The target is a bacterial pyrimidine/purine nucleoside phosphorylase: MDFTNATIIKKANVYFDGKVSSRTVVLPSGERKTLGFMMPGEYVFGTDAPELMELLAGQAEVRLKEEDPPKTYREGDTFSVPGKSSYSIRAITCLDYCCSYL

The starting antibody Fv, with its heavy (HC) and light (LC) chains each numbered sequentially: VH: EVQLVQSGAEVKKPGSSVKVSCKASGYEFIQYHIHWVRQAPGQGLEWIGYIDAFDGEAKYAQKFQGRVTLTSDKSTSTAYMELSSLRSEDTAVYYCARSQPKPHDFDVWGQGTTVTVSS VL: DIQMTQSPSSLSASVGDRVTITCRASEHVGLLLSWYQQKPGKVPKLLIYNAKYLKEGVPSRFSGSGSGTDFTLTISSLQPEDVATYYCQHYYGGKATFGQGTRLEIK

Predicted complex (target, then binder):
């Protein structure tokens, strides 16, 4: 699925020594999303607003709580992250993703 | 060049309020949160709250809930902090700082605004 | 709100020394912890984020470690320009809190 007539903020957000990067996209509706890429590895992110993560390519293991067993997600899968929380994600492969801030 | 430039020093009487501005330049204002942090003379850093420049949603430290209002203006790329019912212990340097939505690190800081509360 | 406690409150060390500053959170914050340097008369500067990632432009003698509730900032070989107060800061749960600071001086 493509975004049409979107504003793309040219300067990337860069994290973890370049292993994770993303760009902000603003849709004609005013919605904010980020299109991102992760190298294989393990990362922890904090959340303010709730997030919807969509995997566009690759495979990952995700924990929403430390005590949970990891869940595997792959191309085409989505998962929701509560606001005011954190999650860990292990990129098994390079990941291509879209993050929506709810 | 990324910059956060704050308004000038303020001298206020107890019971009044103060509004400090923080003008952003050199980056896309709506991509970042603006945090407010204060530092009383000889003391450490104290987080006040943040505002998400995209939608104007604000969050506050419990200590400041009810006395602080954070706002922003997308058209001028400026964030504001208003602190009401001022007391002498509110005398401090007030900083703004930006963070990306992930992670919540403060990578660029304003120069600080000294607010002095005295009778 | 989560409380952050730094140790020691101050220390004095010689150029070339290895310096260690610790930070303890009252609740588990995972890896969501940053370290800041504030030199006298200057604004704070980010050194390390997510416990161990060095901000671009920060000298490699600075490093961070830890997770959960206990974190450490290390300066492998103290330099004269490292005179500053150091703060840890969590950003878990949609909020932030700073530690009380550790003042570092050169003998």
């Amino acid at each position: 699925m493509d975004f049409t007539n979107a504003t793309i903020i040219k300067k990337a957000n860069v994290y973890f020594d370049g292993k994770v990067s993303s760009r902000t996209v603003v849709l004609p509706s005013g919605e904010r999303k980020t299109l991102g890429f992760m190298m294989p590895g393990e990362y922890v992110f904090g959340t303010d607003a709730p997030e919807l993560m969509e995997l566009l390519a690759g495979q990952a293991e995700v924990r929403l709580k430390e005590e949970d067993p990891p869940k595997t997600y792959r191309e085409g899968d989505t998962f929701s992250v509560p606001g005011k929380s954190s999650y860990s994600i292990r990129a098994i492969t390079c990941l291509d993703y879209c993050c929506s801030y709810l | 060049e990324v910059q956060l430039v704050q308004s000038g020093a303020e001298v206020k009487k107890p019971g009044s309020s103060v509004k400090v501005s923080c003008k952003a330049s050199g980056y896309e204002f709506i991509q970042y949160h603006i945090h407010w942090v204060r530092q009383a003379p000889g003391q450490g850093l104290e987080w006040i709250g943040y505002i998400d420049a995209f939608d104007g949603e604000a969050k506050y430290a419990q200590k400041f809930q009810g006395r602080v209002t954070l706002t922003s203006d997308k058209s001028t790329s400026t964030a504001y902090m208003e602190l009401s019912s001022l007391r002498s212990e509110d005398t401090a340097v007030y900083y703004c700082a930006r963070s990306q939505p992930k992670p919540h690190d403060f990578d660029v800081w304003g120069q600080g605004t000294t607010v002095t509360v005295s009778s | 709100d989560i409380q952050m406690t730094q140790s020691p409150s101050s220390l004095s060390a010689s150029v070339g020394d290895r310096v260690t500053i610790t930070c303890r959170a009252s609740e588990h914050v995972g890896l969501l912890l940053s370290w800041y340097q504030q030199k006298p008369g200057k604004v704070p500067k980010l050194l390390i984020y997510n416990a161990k990632y060095l901000k671009e432009g920060v000298p490699s003698r600075f490093s961070g470690s830890g997770s959960g509730t206990d974190f450490t900032l290390t300066i492998s070989s103290l330099q004269p320009e490292d005179v500053a107060t150091y703060y840890c800061q969590h950003y878990y749960g949609g909020k932030a809190t700073f530690g009380q600071g550790t003042r570092l001086e050169i003998k």

All structures here are predicted, and the binding outcomes are computed from their interfaces rather than measured.

The first mutant combines HC His33→Ile, HC Phe54→His and LC Tyr49→Arg. HC His33 hydrogen-bonds to the target's Asp48, HC Phe54 rests on its Val26 and Arg32, and LC Tyr49 grazes its Phe16 and Asp17. These changes may render the binder far less potent than the starting design. The mutant has no reliable modelled placement, so its contacts cannot explain the drop. The starting design stays.

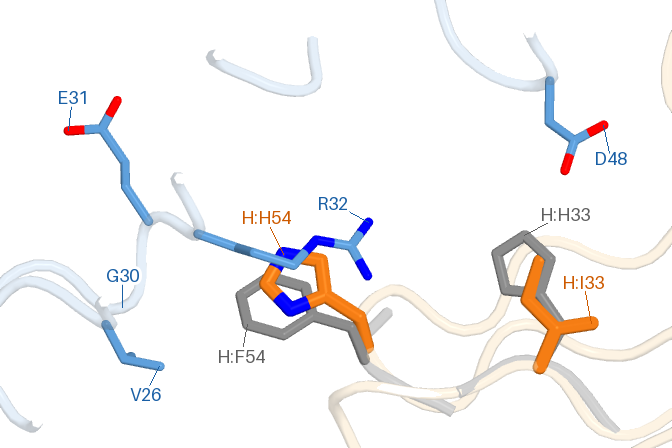
HC Phe54→His and His33→Ile, laid onto the starting pose near target Val26, Arg32 and Asp48, with old side chains gray, new ones orange and target residues blue. Throughout, dashed lines are the polar contacts of just the one model drawn; the discussion ignores those that don't recur across predictions.

The next changes are HC Lys102→Gly and Pro103→Met in CDR-H3, with LC Tyr53→Phe. HC Lys102 lies against target Tyr15 and Phe45, forms a salt bridge with Glu51 and hydrogen-bonds to Tyr87. HC Pro103 touches target Tyr15, and LC Tyr53 touches target Phe16. Here is the call: predicted binding is sharply up. HC Gly102 makes a backbone-to-backbone hydrogen bond with target Gly46, HC Met103 reaches across target Tyr15, Phe16 and Phe45, and LC Phe53 stays on Phe16. HC Gln100 and Pro101 also gain hydrogen bonds to target Val14 and Tyr15, respectively. A closer-fitting loop probably outweighs the lost salt bridge. All three changes carry forward as the best design so far.

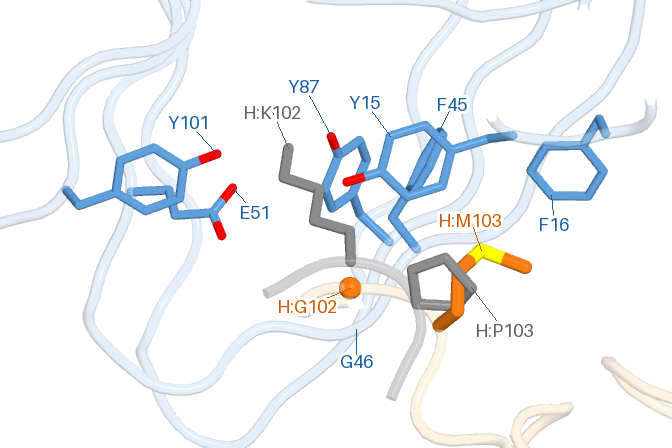
HC Lys102→Gly and Pro103→Met beside target Tyr15, Phe16, Phe45, Gly46 and Glu51.

HC Tyr32→Phe, Phe54→Trp and Pro101→Arg come together. HC Tyr32 has no lasting target contact, HC Phe54 covers target Val26 and Arg32, and the HC Pro101 backbone bonds to target Tyr15. The computed verdict is a large loss. HC Trp54 extends to target Ile9 and Thr24, but HC Arg101 brings positive charge near target Arg32, which loses its salt bridge with HC Asp52. Repulsion may contribute. The changes are dropped.

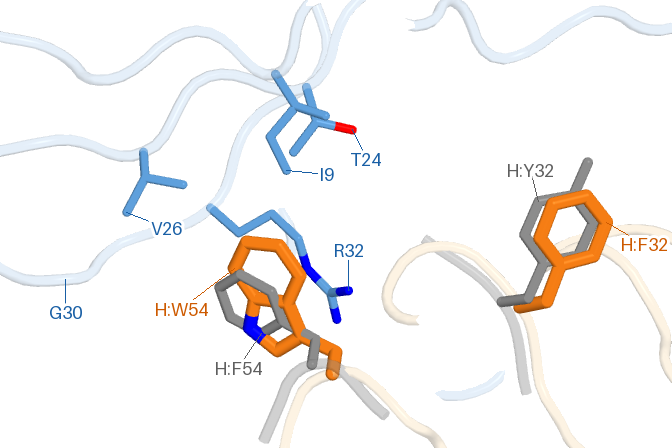
HC Phe54→Trp and Tyr32→Phe, with target Ile9, Thr24, Val26 and Arg32.

Another mutant pairs HC Pro101→Arg, at the backbone link to target Tyr15, with LC Leu33→Val, which has no steady contact. For this variant, predicted affinity declines steeply. HC Arg101 lies against target Tyr101 and the like-charged Arg32, and LC Tyr91 loses its hydrogen bond to target Asp48. Since LC Val33 also stays off the target, the arginine is the likelier cause in this background. Neither is kept.

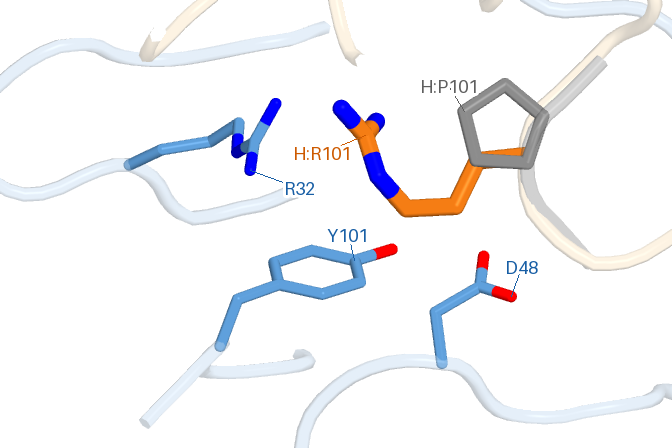
HC Pro101→Arg near target Arg32, Asp48 and Tyr101.

Next are LC Gly30→Ala, Tyr49→Leu and Gly93→Ala. The glycines skim target Glu66 and Lys84, respectively, while the framework tyrosine sits against target Phe16. The changes may leave the binder less potent than the best design so far. LC Ala93 now meets target Lys84, but LC Leu49 only brushes Phe16. Losing the aromatic contact plausibly costs more than the added methyl groups supply, and the mutant is set aside.

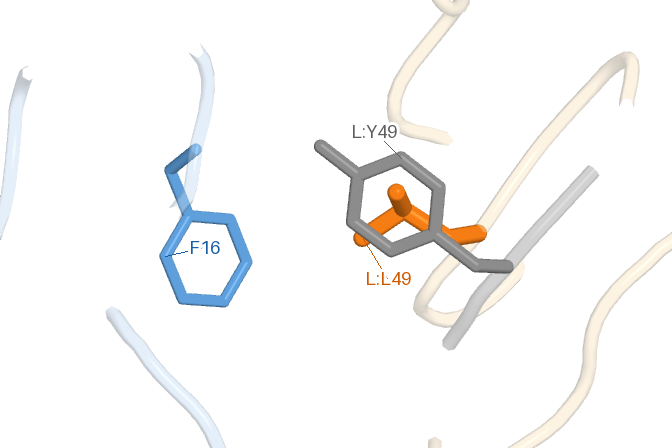
LC Tyr49→Leu beside target Phe16.

HC Tyr50→Arg and Gly102→Asp join LC Leu31→Glu and Leu32→Tyr. HC Tyr50 hydrogen-bonds to target Asp48, and HC Gly102 to target Gly46. LC Leu31 rests on target Val44, which LC Leu32 also grazes. The call is that predicted binding is down. HC Arg50 forms a salt bridge with Asp48 and LC Tyr32 covers target Val44 to Gly46, but HC Asp102 approaches target Glu51 and LC Glu31 largely leaves Val44. Acids probably suit neither the acidic neighbor nor the nonpolar one. None is kept.

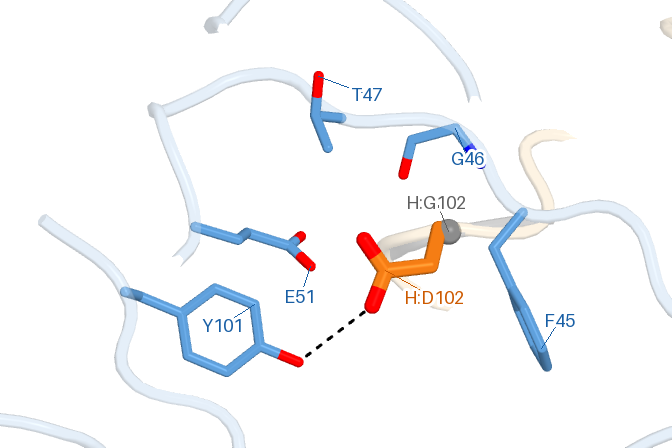
HC Gly102→Asp near target Phe45, Gly46, Glu51 and Tyr101.

The following mutant carries HC Tyr50→Asn, HC Gln100→Leu and LC Gly93→Tyr. HC Tyr50 bonds to target Asp48, HC Gln100 bonds to the target's Val14 backbone and touches its Tyr15, and LC Gly93 skims target Lys84. The computed verdict is neutral. Both hydrogen bonds go, while HC Leu100 settles on target Asn13 and Tyr15, and HC His33 on Asp48. Packing may offset the lost polar contacts. The best design so far stands.

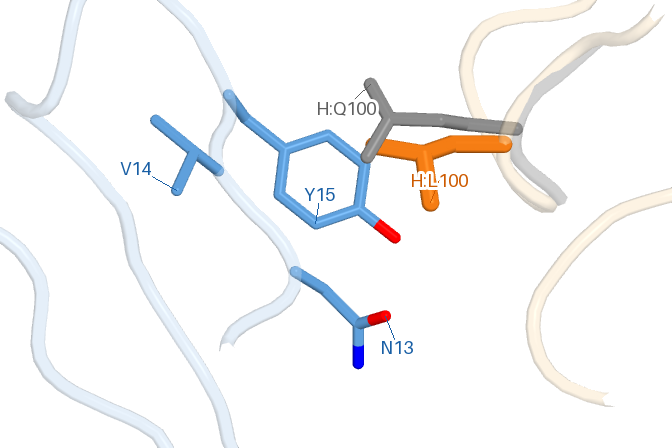
HC Gln100→Leu beside target Asn13, Val14 and Tyr15.

HC Gly102→Met comes with LC Gly30→Pro, Tyr49→Lys and Tyr91→Phe. In that order, the old residues bond to target Gly46, graze Glu66, rest on Phe16 and hydrogen-bond to Asp48. For this variant, modelled affinity declines sharply. HC Met102 reaches target Phe45 and Tyr87, but HC Pro101 loses its bond to target Tyr15. LC Lys49 leaves Phe16, and LC Phe91 lacks the hydroxyl for Asp48. Any of these losses could matter, and the mutant is dropped.

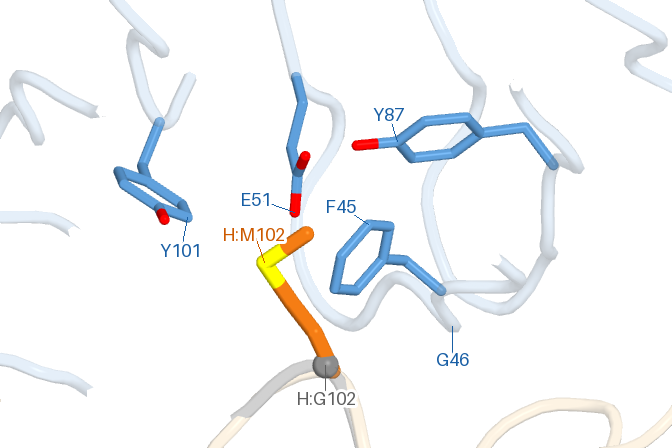
HC Gly102→Met near target Phe45, Gly46 and Tyr87.

HC Asp52→Ser and Met103→Phe alter the salt bridge to target Arg32 and the residue spanning target Tyr15, Phe16 and Phe45. The pair may render the binder much less potent than the best design so far. HC Ser52 loses contact. HC Phe103 keeps the same aromatic partners, but the HC Pro101 bond to Tyr15 disappears, perhaps because a rigid ring fits less easily than methionine. The two effects cannot be separated, and neither change is kept.

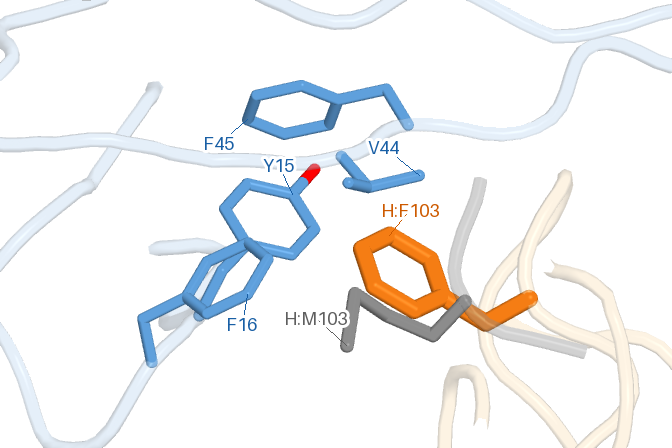
HC Met103→Phe among target Tyr15, Phe16, Val44 and Phe45.

Next come HC Tyr27→Asp, HC His33→Asp and LC Leu31→His. The HC residues lightly touch target Lys11 and Asp48, respectively, and LC Leu31 leans on target Val44. Here the prediction is that binding is down. HC Asp27 gains no salt bridge, HC Asp33 sets negative charge beside Asp48, and LC His31 abandons Val44. Repulsion and lost nonpolar contact are both plausible causes. The changes are discarded.

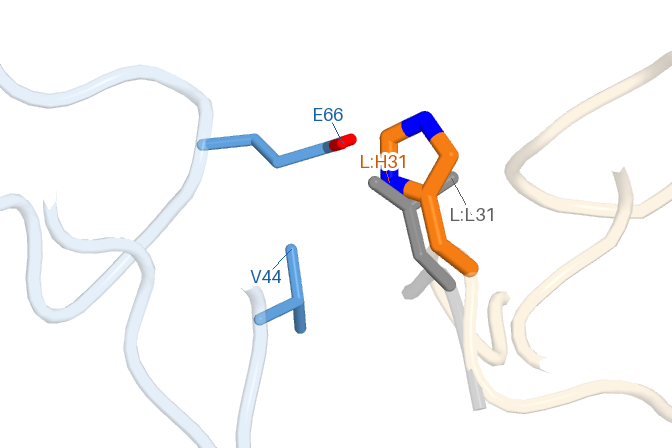
LC Leu31→His with target Val44 and Glu66.

HC Phe54→Trp, over target Val26 and Arg32, is paired with HC Ser99→Arg, where the serine makes no steady contact. The modelled verdict is neutral. HC Trp54 adds target Thr24, and HC Arg99 forms a salt bridge with target Asp48. However, the links from HC Tyr50, Asp52 and Pro101 to target Asp48, Arg32 and Tyr15 are lost, so gains and losses appear to cancel. The best design so far is unchanged.

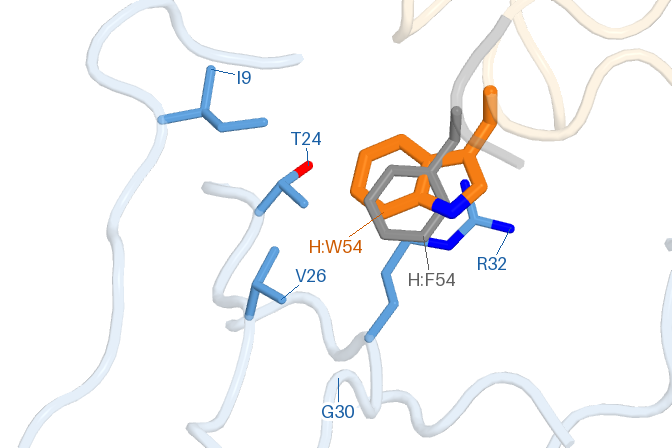
HC Phe54→Trp near target Thr24, Val26 and Arg32.

A further mutant combines HC Phe54→Trp, again at target Val26 and Arg32, with HC Pro101→Arg, at the link to target Tyr15. For this variant, expected affinity declines greatly. HC Trp54 again reaches target Thr24, while HC Arg101 presses against Arg32 and the HC Asp52 salt bridge is lost. Because the tryptophan is tolerated alongside HC Arg99, suspicion falls on HC Arg101 in this setting. Neither change is kept.

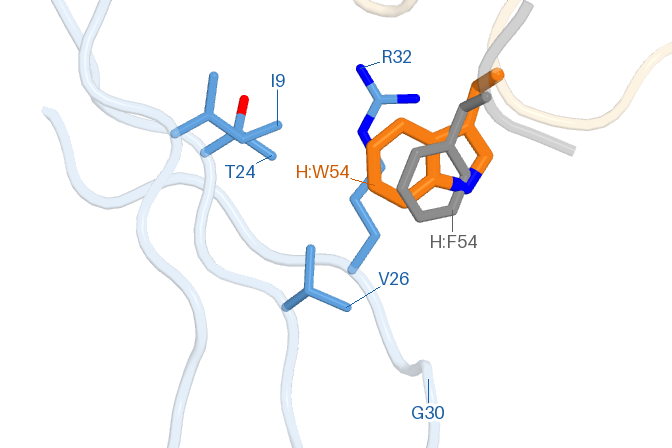
HC Phe54→Trp with target Ile9, Thr24, Val26 and Arg32.

HC Tyr50→Phe and Asp52→Glu accompany LC Leu31→Ile and Leu32→Ile. The HC residues form polar links to target Asp48 and Arg32, respectively, and the leucines lie at target Val44, LC Leu32 only loosely. These changes may make the binder less potent than the best design so far. Both isoleucines meet Val44, but HC Phe50 cannot hydrogen-bond to Asp48. The longer HC Glu52 keeps its salt bridge while nearing Asp48, which may repel it. The mutant is set aside.

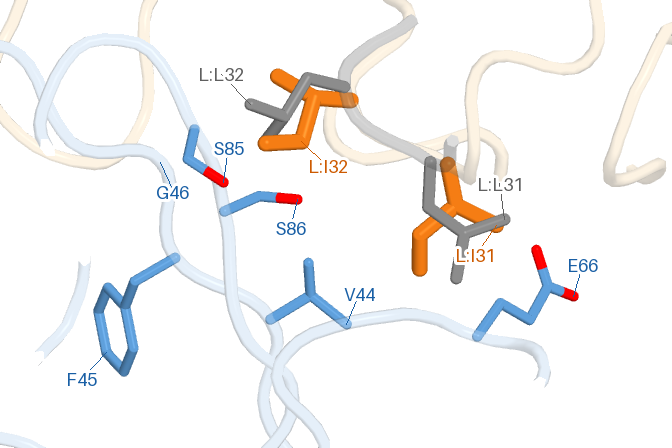
LC Leu31→Ile and Leu32→Ile near target Val44, Phe45 and Gly46.

HC Gln100→His is tried with LC Leu32→Ile. The glutamine bonds to the target's Val14 backbone and touches its Tyr15, while the leucine skims target Val44, Gly46, Ser85 and Ser86. The call: computed binding is far down. HC His100 lies on target Asn13 and Tyr15 without the hydrogen bond, and LC Ile32 meets target Phe45. The neutral HC Leu100 mutant also lacks that bond, so the contacts leave this drop unexplained. Both changes are dropped.

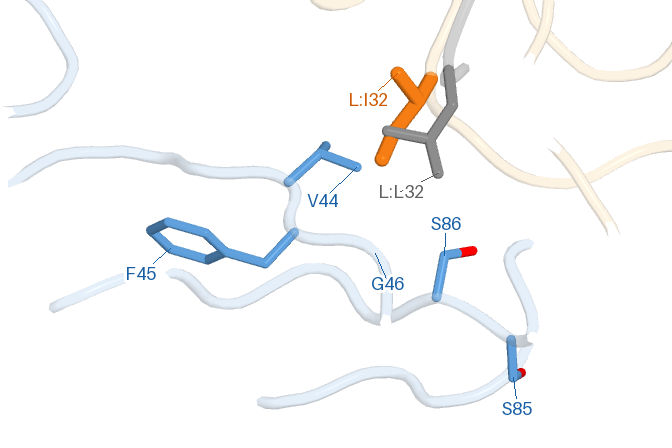
LC Leu32→Ile beside target Val44, Phe45, Gly46, Ser85 and Ser86.

The next mutant has HC Gln31→Leu, His33→Phe, Phe54→Trp and Ser99→Arg. HC Gln31 touches target Ile9 and hydrogen-bonds to Asn13, HC His33 grazes target Asp48, HC Phe54 covers target Val26 and Arg32, and HC Ser99 has no steady partner. The predicted verdict is a gain. HC Leu31 lies on target Ile9 and Thr24, HC Phe33 rests against Asp48, and HC Arg99 forms a salt bridge with it. HC Tyr50 and Asp52 lose their polar links. Since HC Trp54 and Arg99 together are neutral, adding HC Leu31 and Phe33 appears to tip the balance, probably through better packing. All four enter the best design so far.

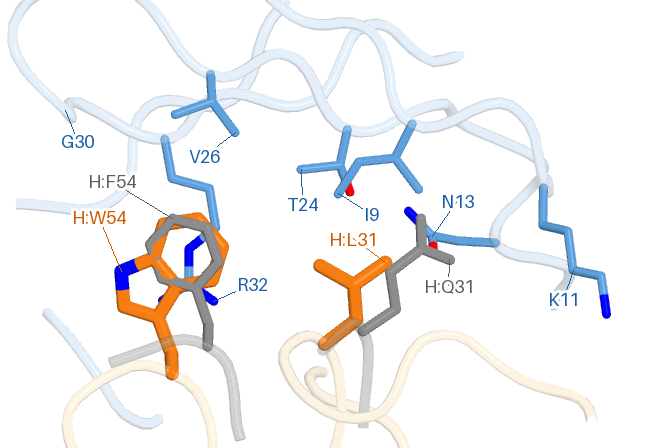
HC Gln31→Leu and Phe54→Trp near target Ile9, Asn13, Thr24, Val26 and Arg32.

On this background, HC Pro101→Arg is paired with LC Tyr92→Lys. The proline backbone bonds to target Tyr15, and the tyrosine touches target Ser85. For this variant, predicted affinity improves. Both contacts persist, HC Arg101 lies against target Arg32 and Tyr101, and HC Trp54 spreads onto target Ile9 and Thr24. The like charges remain close, so repulsion alone cannot explain the earlier HC Arg101 results. The remodelled surroundings or LC Lys92 may make the difference. Both changes carry forward.

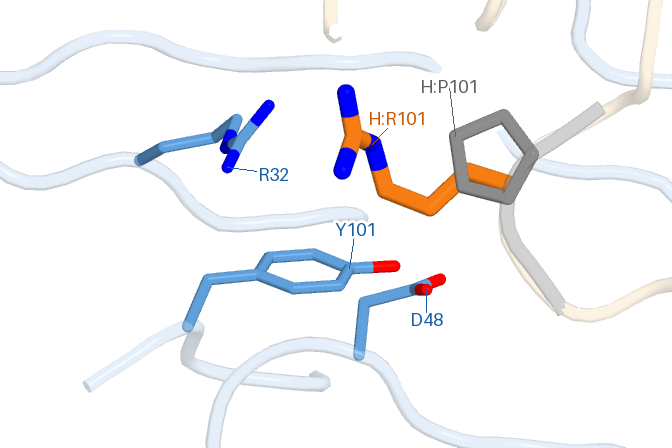
HC Pro101→Arg with target Arg32, Asp48 and Tyr101.

HC Phe33→Lys comes with LC Leu32→Ser and Gly93→Arg. HC Phe33 rests on target Asp48, LC Leu32 brushes target Val44 and Ser86, and LC Gly93 skims target Lys84. The changes may render the binder far less potent than the best design so far. HC Lys33 forms a salt bridge with Asp48, but LC Ser32 loses contact, as do HC His104 with target Phe45 and LC Lys92 with target Ser85. The extra salt bridge probably cannot repay the lost packing. None is kept.

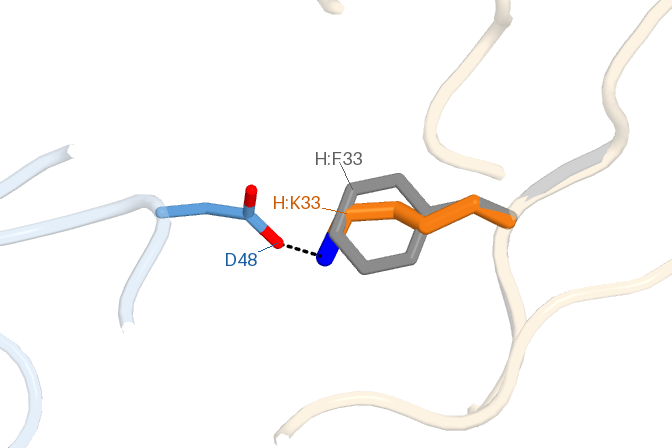
HC Phe33→Lys beside target Asp48.

The best design overall carries HC Leu31, Phe33, Trp54, Arg99, Arg101, Gly102 and Met103 with LC Phe53 and Lys92. It has a confidently modelled interface and is predicted to bind far better than the start: VH: EVQLVQSGAEVKKPGSSVKVSCKASGYEFILYFIHWVRQAPGQGLEWIGYIDAWDGEAKYAQKFQGRVTLTSDKSTSTAYMELSSLRSEDTAVYYCARRQRGMHDFDVWGQGTTVTVSS VL: DIQMTQSPSSLSASVGDRVTITCRASEHVGLLLSWYQQKPGKVPKLLIYNAKFLKEGVPSRFSGSGSGTDFTLTISSLQPEDVATYYCQHYKGGKATFGQGTRLEIK

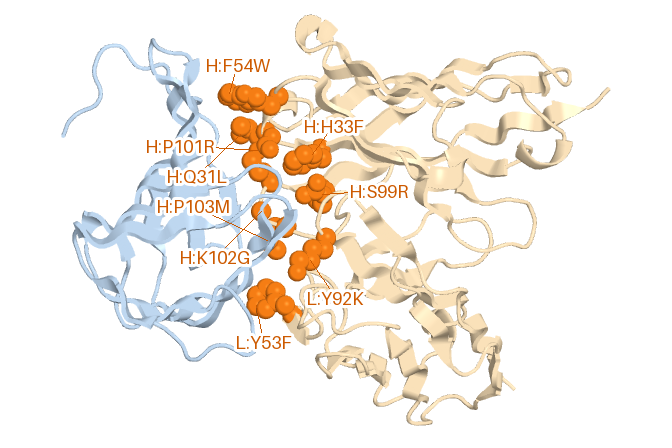
The final complex, with the target pale blue, the binder pale orange and side chains that differ from the start as orange spheres.

The predictions favor a CDR-H3 lying close against the target's Tyr15, Phe16 and Phe45, with glycine at HC 102, flexible methionine at HC 103 and hydrogen bonds to target Val14, Tyr15 and Gly46. Aromatic rings at LC 49 and 53 cover target Phe16, while HC Leu31 and Trp54 supply nonpolar bulk over target Ile9, Thr24 and Val26. Target Asp48 is best served by a combination of the HC Arg99 salt bridge, HC Phe33 packing and the LC Tyr91 hydroxyl.

Mutants fare worse in the predictions when they put acids near target Asp48 or Glu51, restore a side chain at HC 102, or replace LC Tyr49, Leu31 or Leu32, although each of these changes comes with others. An added salt bridge does not guarantee a predicted gain, and arginine at HC 101 is favored only in the remodelled background with LC Lys92.